# A minibinder against an antibiotic biosynthesis monooxygenase

Let's begin with the surface the binder covered: a patch where helices lay beside strands, offering a mix of oily, polar and charged side chains. It belonged to our target, an antibiotic biosynthesis monooxygenase from Sphingomonadales.

The target sequence, possibly a single domain: MSSNFGRRPVLAGLGLALIGTQALAKGKKMEDQVPFGMIGKMKAQPGKRAELIAILGSGTGAMPGCRAYLIAEDAKDPDAIWITEIWDDAPSHKASLQLPAVRDAITRGRPLIAGFELSVETRPVEAASFWKRS

The starting minibinder, 93 residues long: MAISEEERERRRRVIEEVAELIARAAAEGDFALLNRAIERLKEALAGEDPEVVSRVVALAYDLFFAYIQDGPSEELEEEFIEELEEILEELEQ

Computed backbone of the complex, before any changes:
């Protein structure tokens, strides 16, 4: 049966190479391997921005799958924080929320957060960008 | 200030809708979906006292982070609904 219809190995006789242990079986899994980005604007309670930034930084040490976690102060609003994140995939980002250091940072930081003014999912484009995998 | 039974039912439906969105946002780690849930709440409270809206929004954030850390539960959802309704009842005074 030349049925191999199913998989989409288009190239080069190595279609079978795509069935290696890293071959993705389903569309959900392929989506999970697509780089995941998030850009957010967080507001701190008045006077708490610096403390909130310190807490955020304490939770972002070794996070498996995180390629970048960039914290910036808004240049004009003294309570606003911009966070740009790049991850190997969406599941890595989701899993990070259960890391002990991240859970601790959420617990300490939550009372200092006044809200989220912007939360946008993005798809980082490696070919047109510069960043380093951790 | 009494509200109609119809309006009370509408508020309950919106509150329950928001709780479901928050549970899904927490299960997926989806902060953009959380933002949509918050905007839905603000839309339902358009015209209310900004301080009251702020209190209601704070409850929504509390629920989200509780779900992130501990998972969704009927007890947390019921507490959210009760606290939110208590705040809204204060507006009727």
């Amino acid at each position: 049966m030349s049925s191999n219809f199913g998989r989409r190995p288009v190239l080069a006789g190595l279609g079978l190479a795509l069935i290696g242990t890293q071959a993705l079986a389903k569309g959900k899994k392929m989506e999970d391997q697509v780089p995941f980005g998030m850009i957010g604007k967080m507001k701190a309670q008045p006077g708490k921005r610096a403390e909130l930034i310190a807490i955020l930084g304490s939770g972002t040490g070794a996070m498996p799958g995180c390629r970048a976690y960039l914290i910036a102060e808004d240049a004009k609003d003294p309570d606003a924080i911009w966070i740009t994140e790049i991850w190997d995939d969406a599941p890595s980002h989701k899993a990070s929320l259960q890391l002990p250091a991240v859970r601790d940072a959420i617990t300490r930081g939550r009372p200092l957060i006044a809200g989220f003014e912007l939360s946008v999912e993005t798809r980082p484009v490696e070919a047109a960008s510069f960043w380093k995998r951790s | 200030m009494a509200i109609s039974e119809e309006e009370r039912e509408r508020r309950r439906r919106v509150i329950e809708e928001v709780a479901e969105l928050i549970a899904r946002a927490a299960a997926e780690g989806d902060f953009a979906l959380l933002n949509r849930a918050i905007e839905r709440l603000k839309e339902a409270l358009a015209g209310e006292d900004p301080e009251v809206v702020s209190r209601v929004v704070a409850l929504a954030y509390d629920l989200f982070f509780a779900y992130i850390q501990d998972g969704p539960s009927e007890e947390l959802e019921e507490e959210f609904i009760e606290e939110l309704e208590e705040i809204l009842e204060e507006l009727e005074q």

Every structure and binding effect here was computed, and none was measured. Each mutant was made from the best design so far, which I'll call the parent, and compared with it.

## 1. D62N

On the binder's third helix, Asp62 formed a salt bridge with target Arg110. D62N replaced its acid with an amide. The predicted consequence was weakened binding, and the parent stayed. The mutant could not be placed reliably on the target, so I can only suggest that the lost charge mattered.

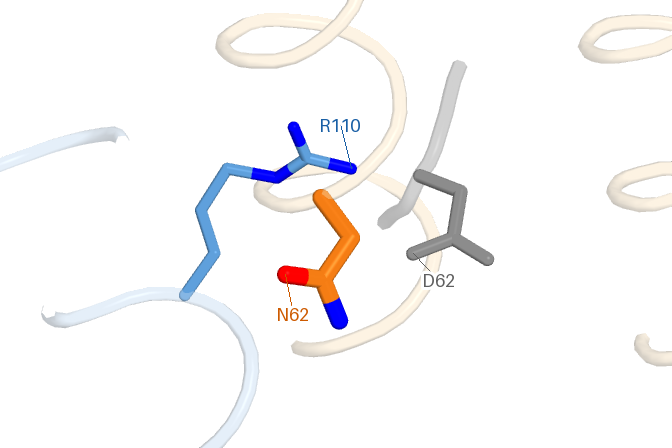
D62N is shown near target Arg110, with the old side chain gray, the new one orange and the target residue blue. Only one of the repeated predictions is pictured each time, with dashes for its possible hydrogen bonds; the description keeps to bonds found in a majority of the models.

## 2. D62E

D62E kept the charge that paired with target Arg110 but added a carbon. A note on this swap: modelled binding went down, so it was dropped. Binder Glu62 only grazed that arginine, which gained a hydrogen bond from binder Gln69 in a shifted pose. Taken together, the two swaps suggested that aspartate's length mattered as well as its charge.

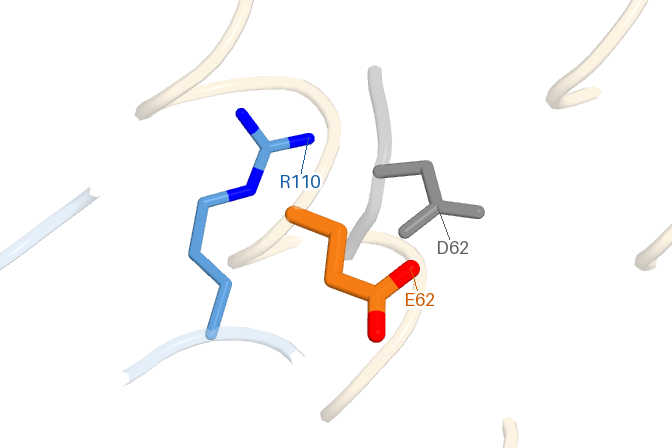
D62E is shown with target Arg110.

## 3. N35V

On the binder's second helix, Asn35 just brushed target Phe116. N35V put a small, branched hydrocarbon there. As a result, predicted affinity increased greatly, and this mutant became the parent.

Binder Val35 rested against target Phe116, Glu117 and Leu118, and binder Leu34 now met that same phenylalanine. An amide is costly to bury without hydrogen-bond partners, so valine probably let the helix settle more comfortably over this partly oily strand.

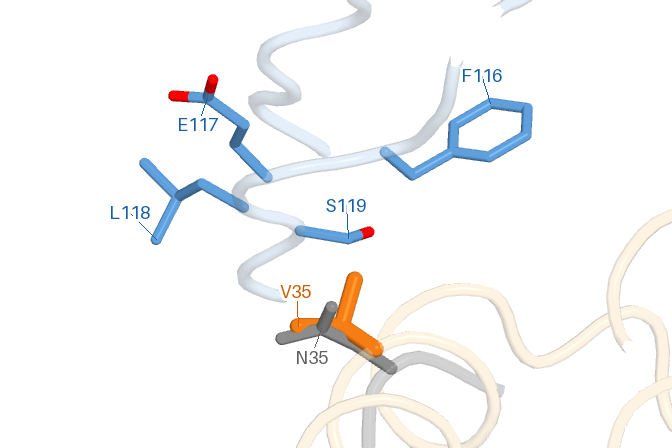
N35V is shown with target Phe116, Glu117, Leu118 and Ser119.

## 4. Y61D

Y61D put a short acid in place of binder Tyr61, which lay against target Gly115 and Phe116 and hydrogen-bonded to the latter's backbone. The computed consequence was greatly weakened binding, and the swap was discarded. The binder took a different pose, with its Asp61 against target Arg110 in a salt bridge. That pairing apparently could not replace the tyrosine's hold on the strand.

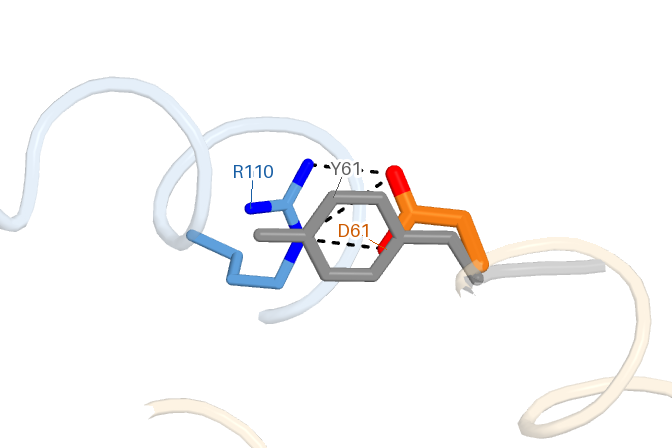
Y61D is shown with target Arg110, the old binder overlaid on the new pose.

## 5. A32P

Back on the second helix, A32P introduced proline where binder Ala32 touched target Ser119. The thing to note: predicted binding went up, and the parent now carried N35V/A32P.

Binder Pro32 reached target Val120 as well as Ser119, although binder Val35 lost touch with target Leu118. Proline often fits near the start of a helix, and its ring may have added contact while stiffening the backbone.

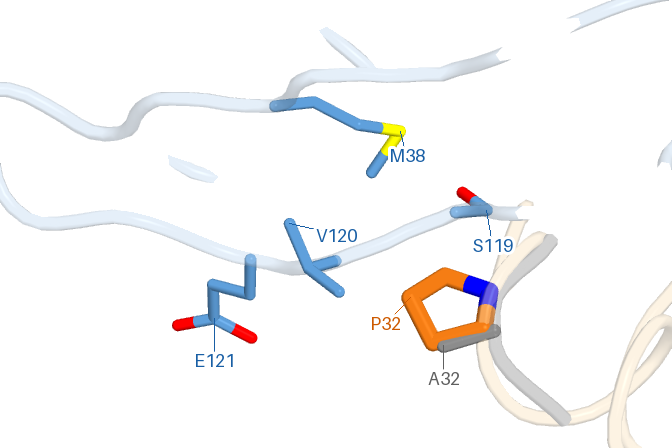
A32P is shown with target Met38, Ser119, Val120 and Glu121.

## 6. F65I

Binder Phe65, on the third helix, nestled among target Ile106, Arg110, Ile113 and Phe116. F65I traded its ring for a smaller, branched side chain. As a result, expected affinity decreased, and the parent stood. Binder Ile65 kept target Ile106 and Arg110 but missed Ile113 and Phe116, suggesting that this site needed reach as well as oiliness.

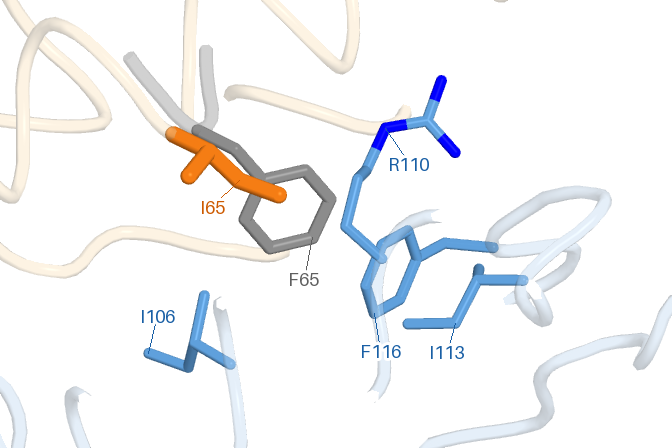
F65I is shown with target Ile106, Arg110, Ile113 and Phe116.

## 7. Y61D

Y61D came up again, now in the proline-bearing parent, whose Tyr61 still covered target Gly115 and Phe116 and bonded to the backbone there. The predicted consequence was weakened binding, so tyrosine stayed.

This time binder Asp61 only skimmed target Ala114, Gly115 and Phe116, while binder Val35 regained target Leu118. In both parents, the likely cost was losing the ring and its hydrogen bond, though these mutants could not separate the two.

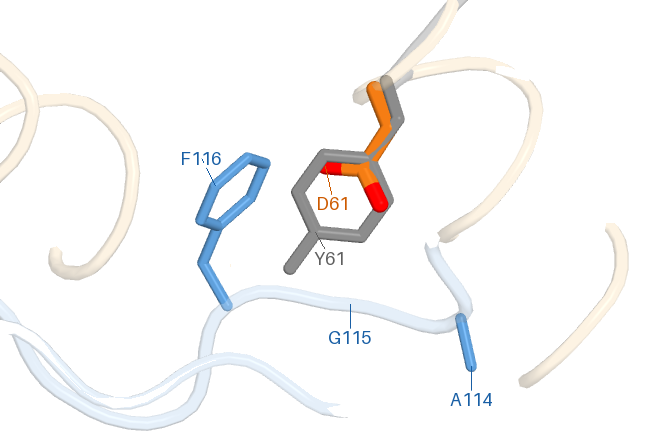
Y61D is shown with target Ala114, Gly115 and Phe116.

## 8. F65L

F65L offered leucine where binder Phe65 spanned target Ile106, Arg110, Ile113 and Phe116. A note on this one: computed binding went down sharply, and the swap was left behind. Binder Leu65 held only target Ile106, and binder Gln69 lost its hydrogen bond to the backbone of target Arg103. Like isoleucine, leucine seemed unable to fill the space between the target's helix and strand.

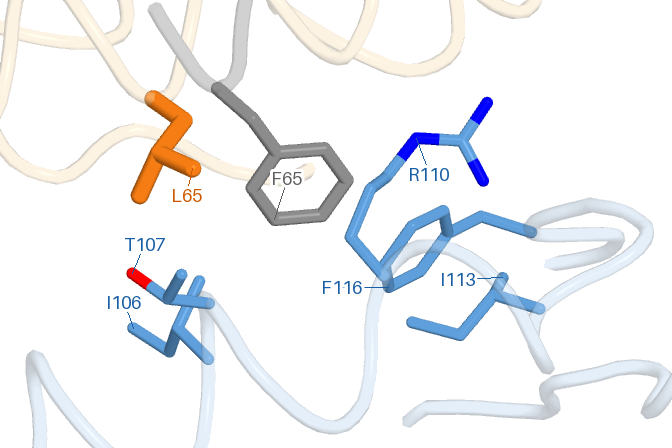
F65L is shown with target Ile106, Thr107, Arg110, Ile113 and Phe116.

## 9. I3L

I3L rearranged the branching of binder Ile3, a loop residue with no lasting contact with the target. After this swap, predicted affinity roughly held, and the parent was retained. Leucine made no lasting contact either, presumably because the position lay away from the interface.

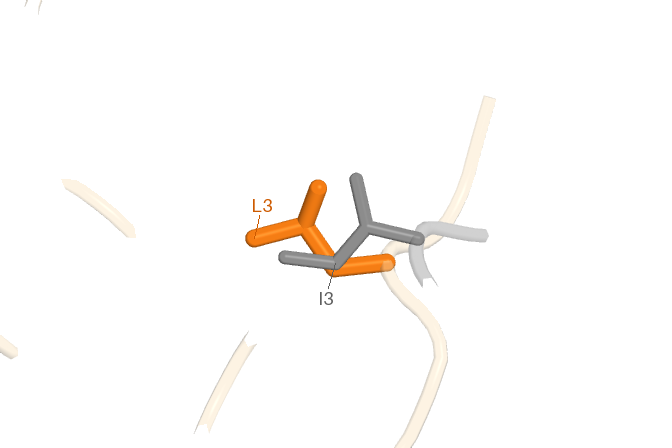
I3L is shown with the old binder overlaid on the new pose and no target residue near enough to draw.

## 10. A66D

A66D added an acid to the third helix at binder Ala66, which had no consistent partner on the target. The modelled consequence was essentially preserved binding, and the swap was not kept.

Yet binder Asp66 formed a salt bridge with target Arg110, which also gained hydrogen bonds from binder Gln69 and the backbone of binder Asp62. Binder Val35 touched target Leu118 again, too. Perhaps the cost of stripping water from the polar groups offset the gains, but the contacts alone did not explain the result.

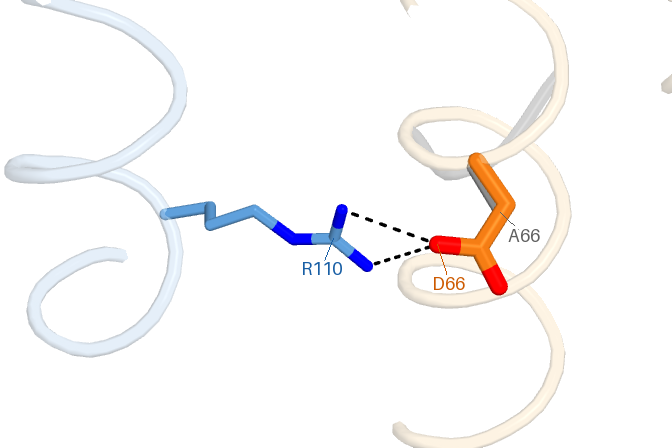
A66D is shown with target Arg110.

## 11. A27E

On the first helix, binder Ala27 hydrogen-bonded through its backbone to target Lys94. A27E gave it a longer, acidic side chain. The note here: expected binding stayed about where it was, and the parent was unchanged. Binder Glu27 made the same backbone bond and no salt bridge, so the side chain probably mattered little.

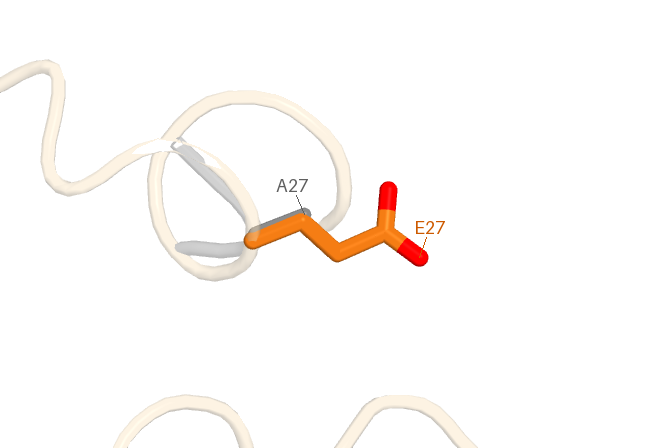
A27E is shown with no target residue close enough to draw.

## 12. P72V

P72V replaced binder Pro72, a loop residue without a persistent target contact. With valine there, computed affinity more or less held, and the swap was set aside. Valine did not engage the target either, and the loop apparently did not need proline's rigidity.

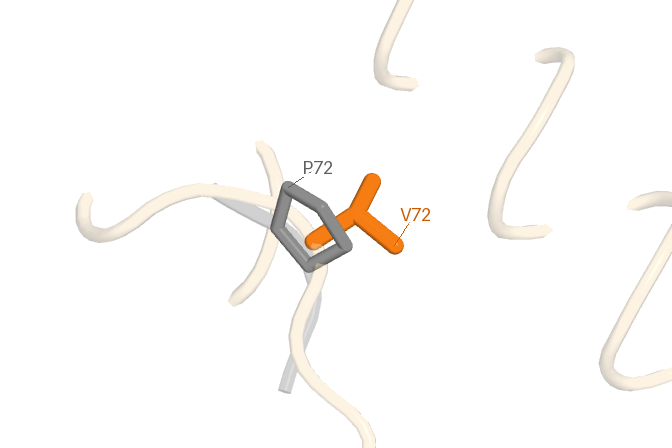
P72V is shown with no target residue in drawing range.

## 13. D70R

D70R reversed the charge of binder Asp70, which in this parent only brushed target Arg103. The predicted consequence was largely preserved binding, so the parent remained. Binder Arg70 found no regular partner. The aspartate had formed a salt bridge with target Arg103 in the starting design, but that pairing seemed dispensable by now.

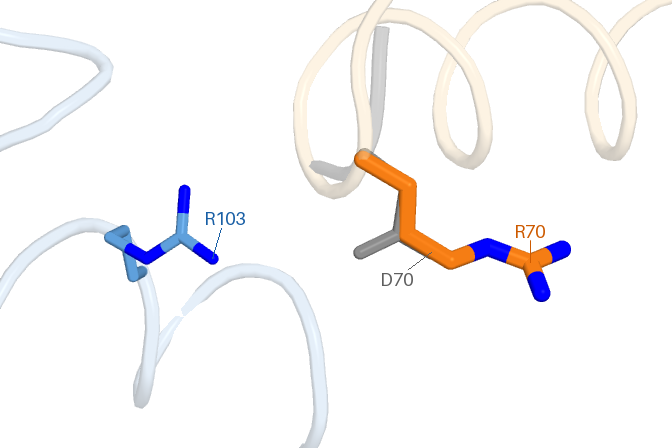
D70R is shown with target Arg103.

## 14. F65D

F65D put a small, charged group where binder Phe65 met target Ile106, Arg110, Ile113 and Phe116. Note what followed: modelled binding went down steeply, and the mutant was rejected. No dependable pose emerged, so there were no new contacts to interpret. An acid plausibly suited this mostly oily hollow poorly, even with an arginine nearby.

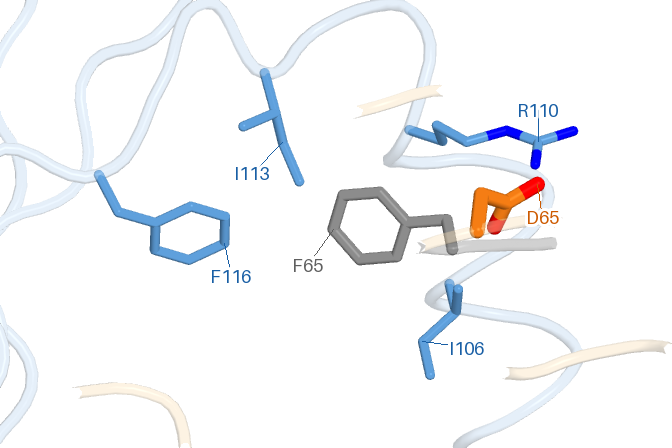
F65D is shown with target Ile106, Arg110, Ile113 and Phe116, the mutant overlaid on the parent's pose.

## 15. I68L

Binder Ile68 leaned on target Leu97, and its backbone hydrogen-bonded to target Gln98. I68L moved the side chain's branch point. The result was that predicted affinity roughly held, and isoleucine stayed. Binder Leu68 kept the backbone bond but lost the contact with target Leu97, which suggested that this bit of packing contributed little.

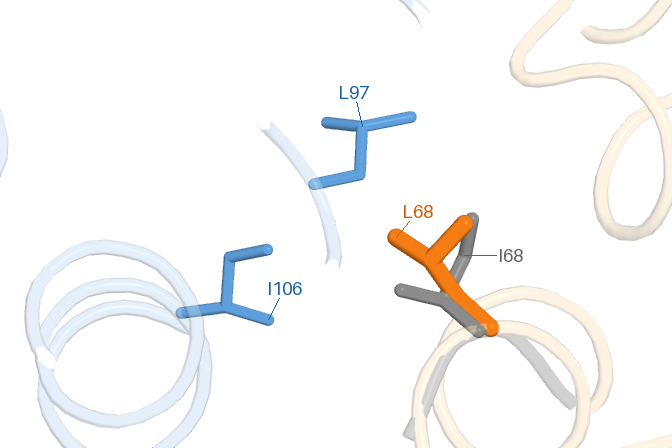
I68L is shown with target Leu97 and Ile106, the old binder overlaid on the new pose.

## 16. F31L

On the second helix, binder Phe31 pressed against target His93, Leu97 and Phe116. F31L removed its aromatic ring. The computed consequence was weakened binding, and the parent was kept.

Binder Leu31 touched target Met38 and Phe116 but no longer His93 or Leu97. Binder Ala27, Ile68 and Gln69 lost hydrogen bonds to target Lys94, Gln98 and Arg103, respectively. Meanwhile, binder Glu28 came to rest on target Lys94, and the backbones of binder Asp62 and Ile68 bonded to target Arg110 and Arg103, respectively. Those gains apparently could not replace a ring that braced the binder against the target's helix.

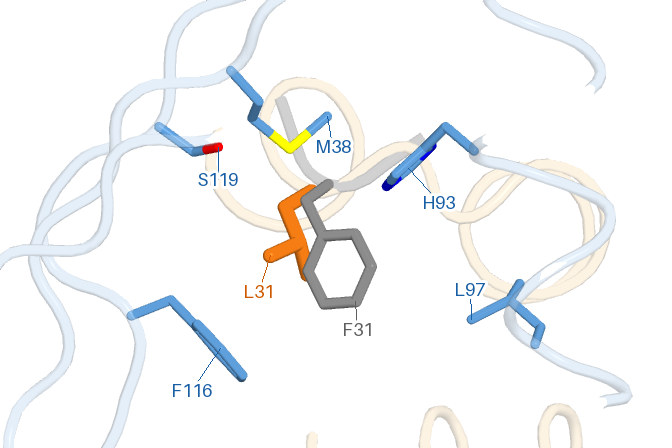
F31L is shown with target Met38, His93, Leu97, Phe116 and Ser119.

## What this target wanted

The best design overall carried N35V/A32P. It was predicted to bind far better than the start, with a confidently modelled interface.

Its sequence: MAISEEERERRRRVIEEVAELIARAAAEGDFPLLVRAIERLKEALAGEDPEVVSRVVALAYDLFFAYIQDGPSEELEEEFIEELEEILEELEQ

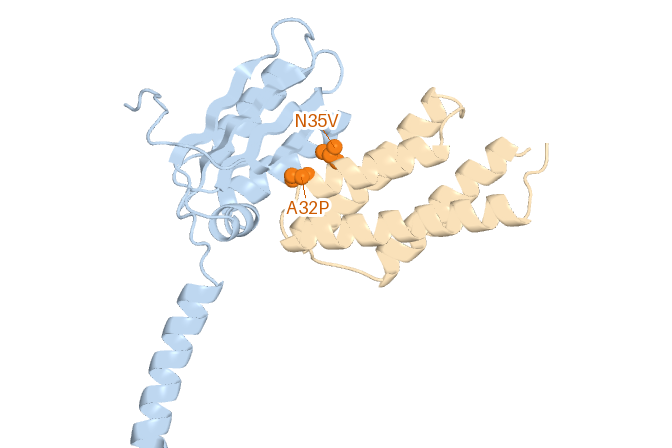
The final complex is shown with the target pale blue, the binder pale orange and the side chains changed by N35V/A32P as orange spheres.

So what should you take away? The predictions favored a nonpolar cluster around target Phe116, built from binder Phe31, Leu34, Val35, Tyr61 and Phe65. They preferred phenylalanine at binder positions 31 and 65, where it reached from the target's helices to its strand, and tyrosine at 61, where it also bonded to the strand's backbone. The gains came from compact nonpolar residues facing that strand: binder Val35 above all, then Pro32.

Among polar residues, the predictions favored aspartate at binder position 62 over asparagine or glutamate, at least in the starting design. In the final interface, binder Ala27 and Glu28 engaged target Lys94, binder Ile68 met target Leu97 and Gln98, and binder Gln69 reached target Arg103, Ile106 and Thr107. Binder positions 27 and 68 tolerated the swaps tried, while 28, 34 and 69 were never varied.

The loop swaps and the charge changes at binder positions 27, 66 and 70 made little predicted difference. What the predictions argued against was shrinking the binder's interface aromatics or replacing them with acids, even when a new salt bridge came with the trade.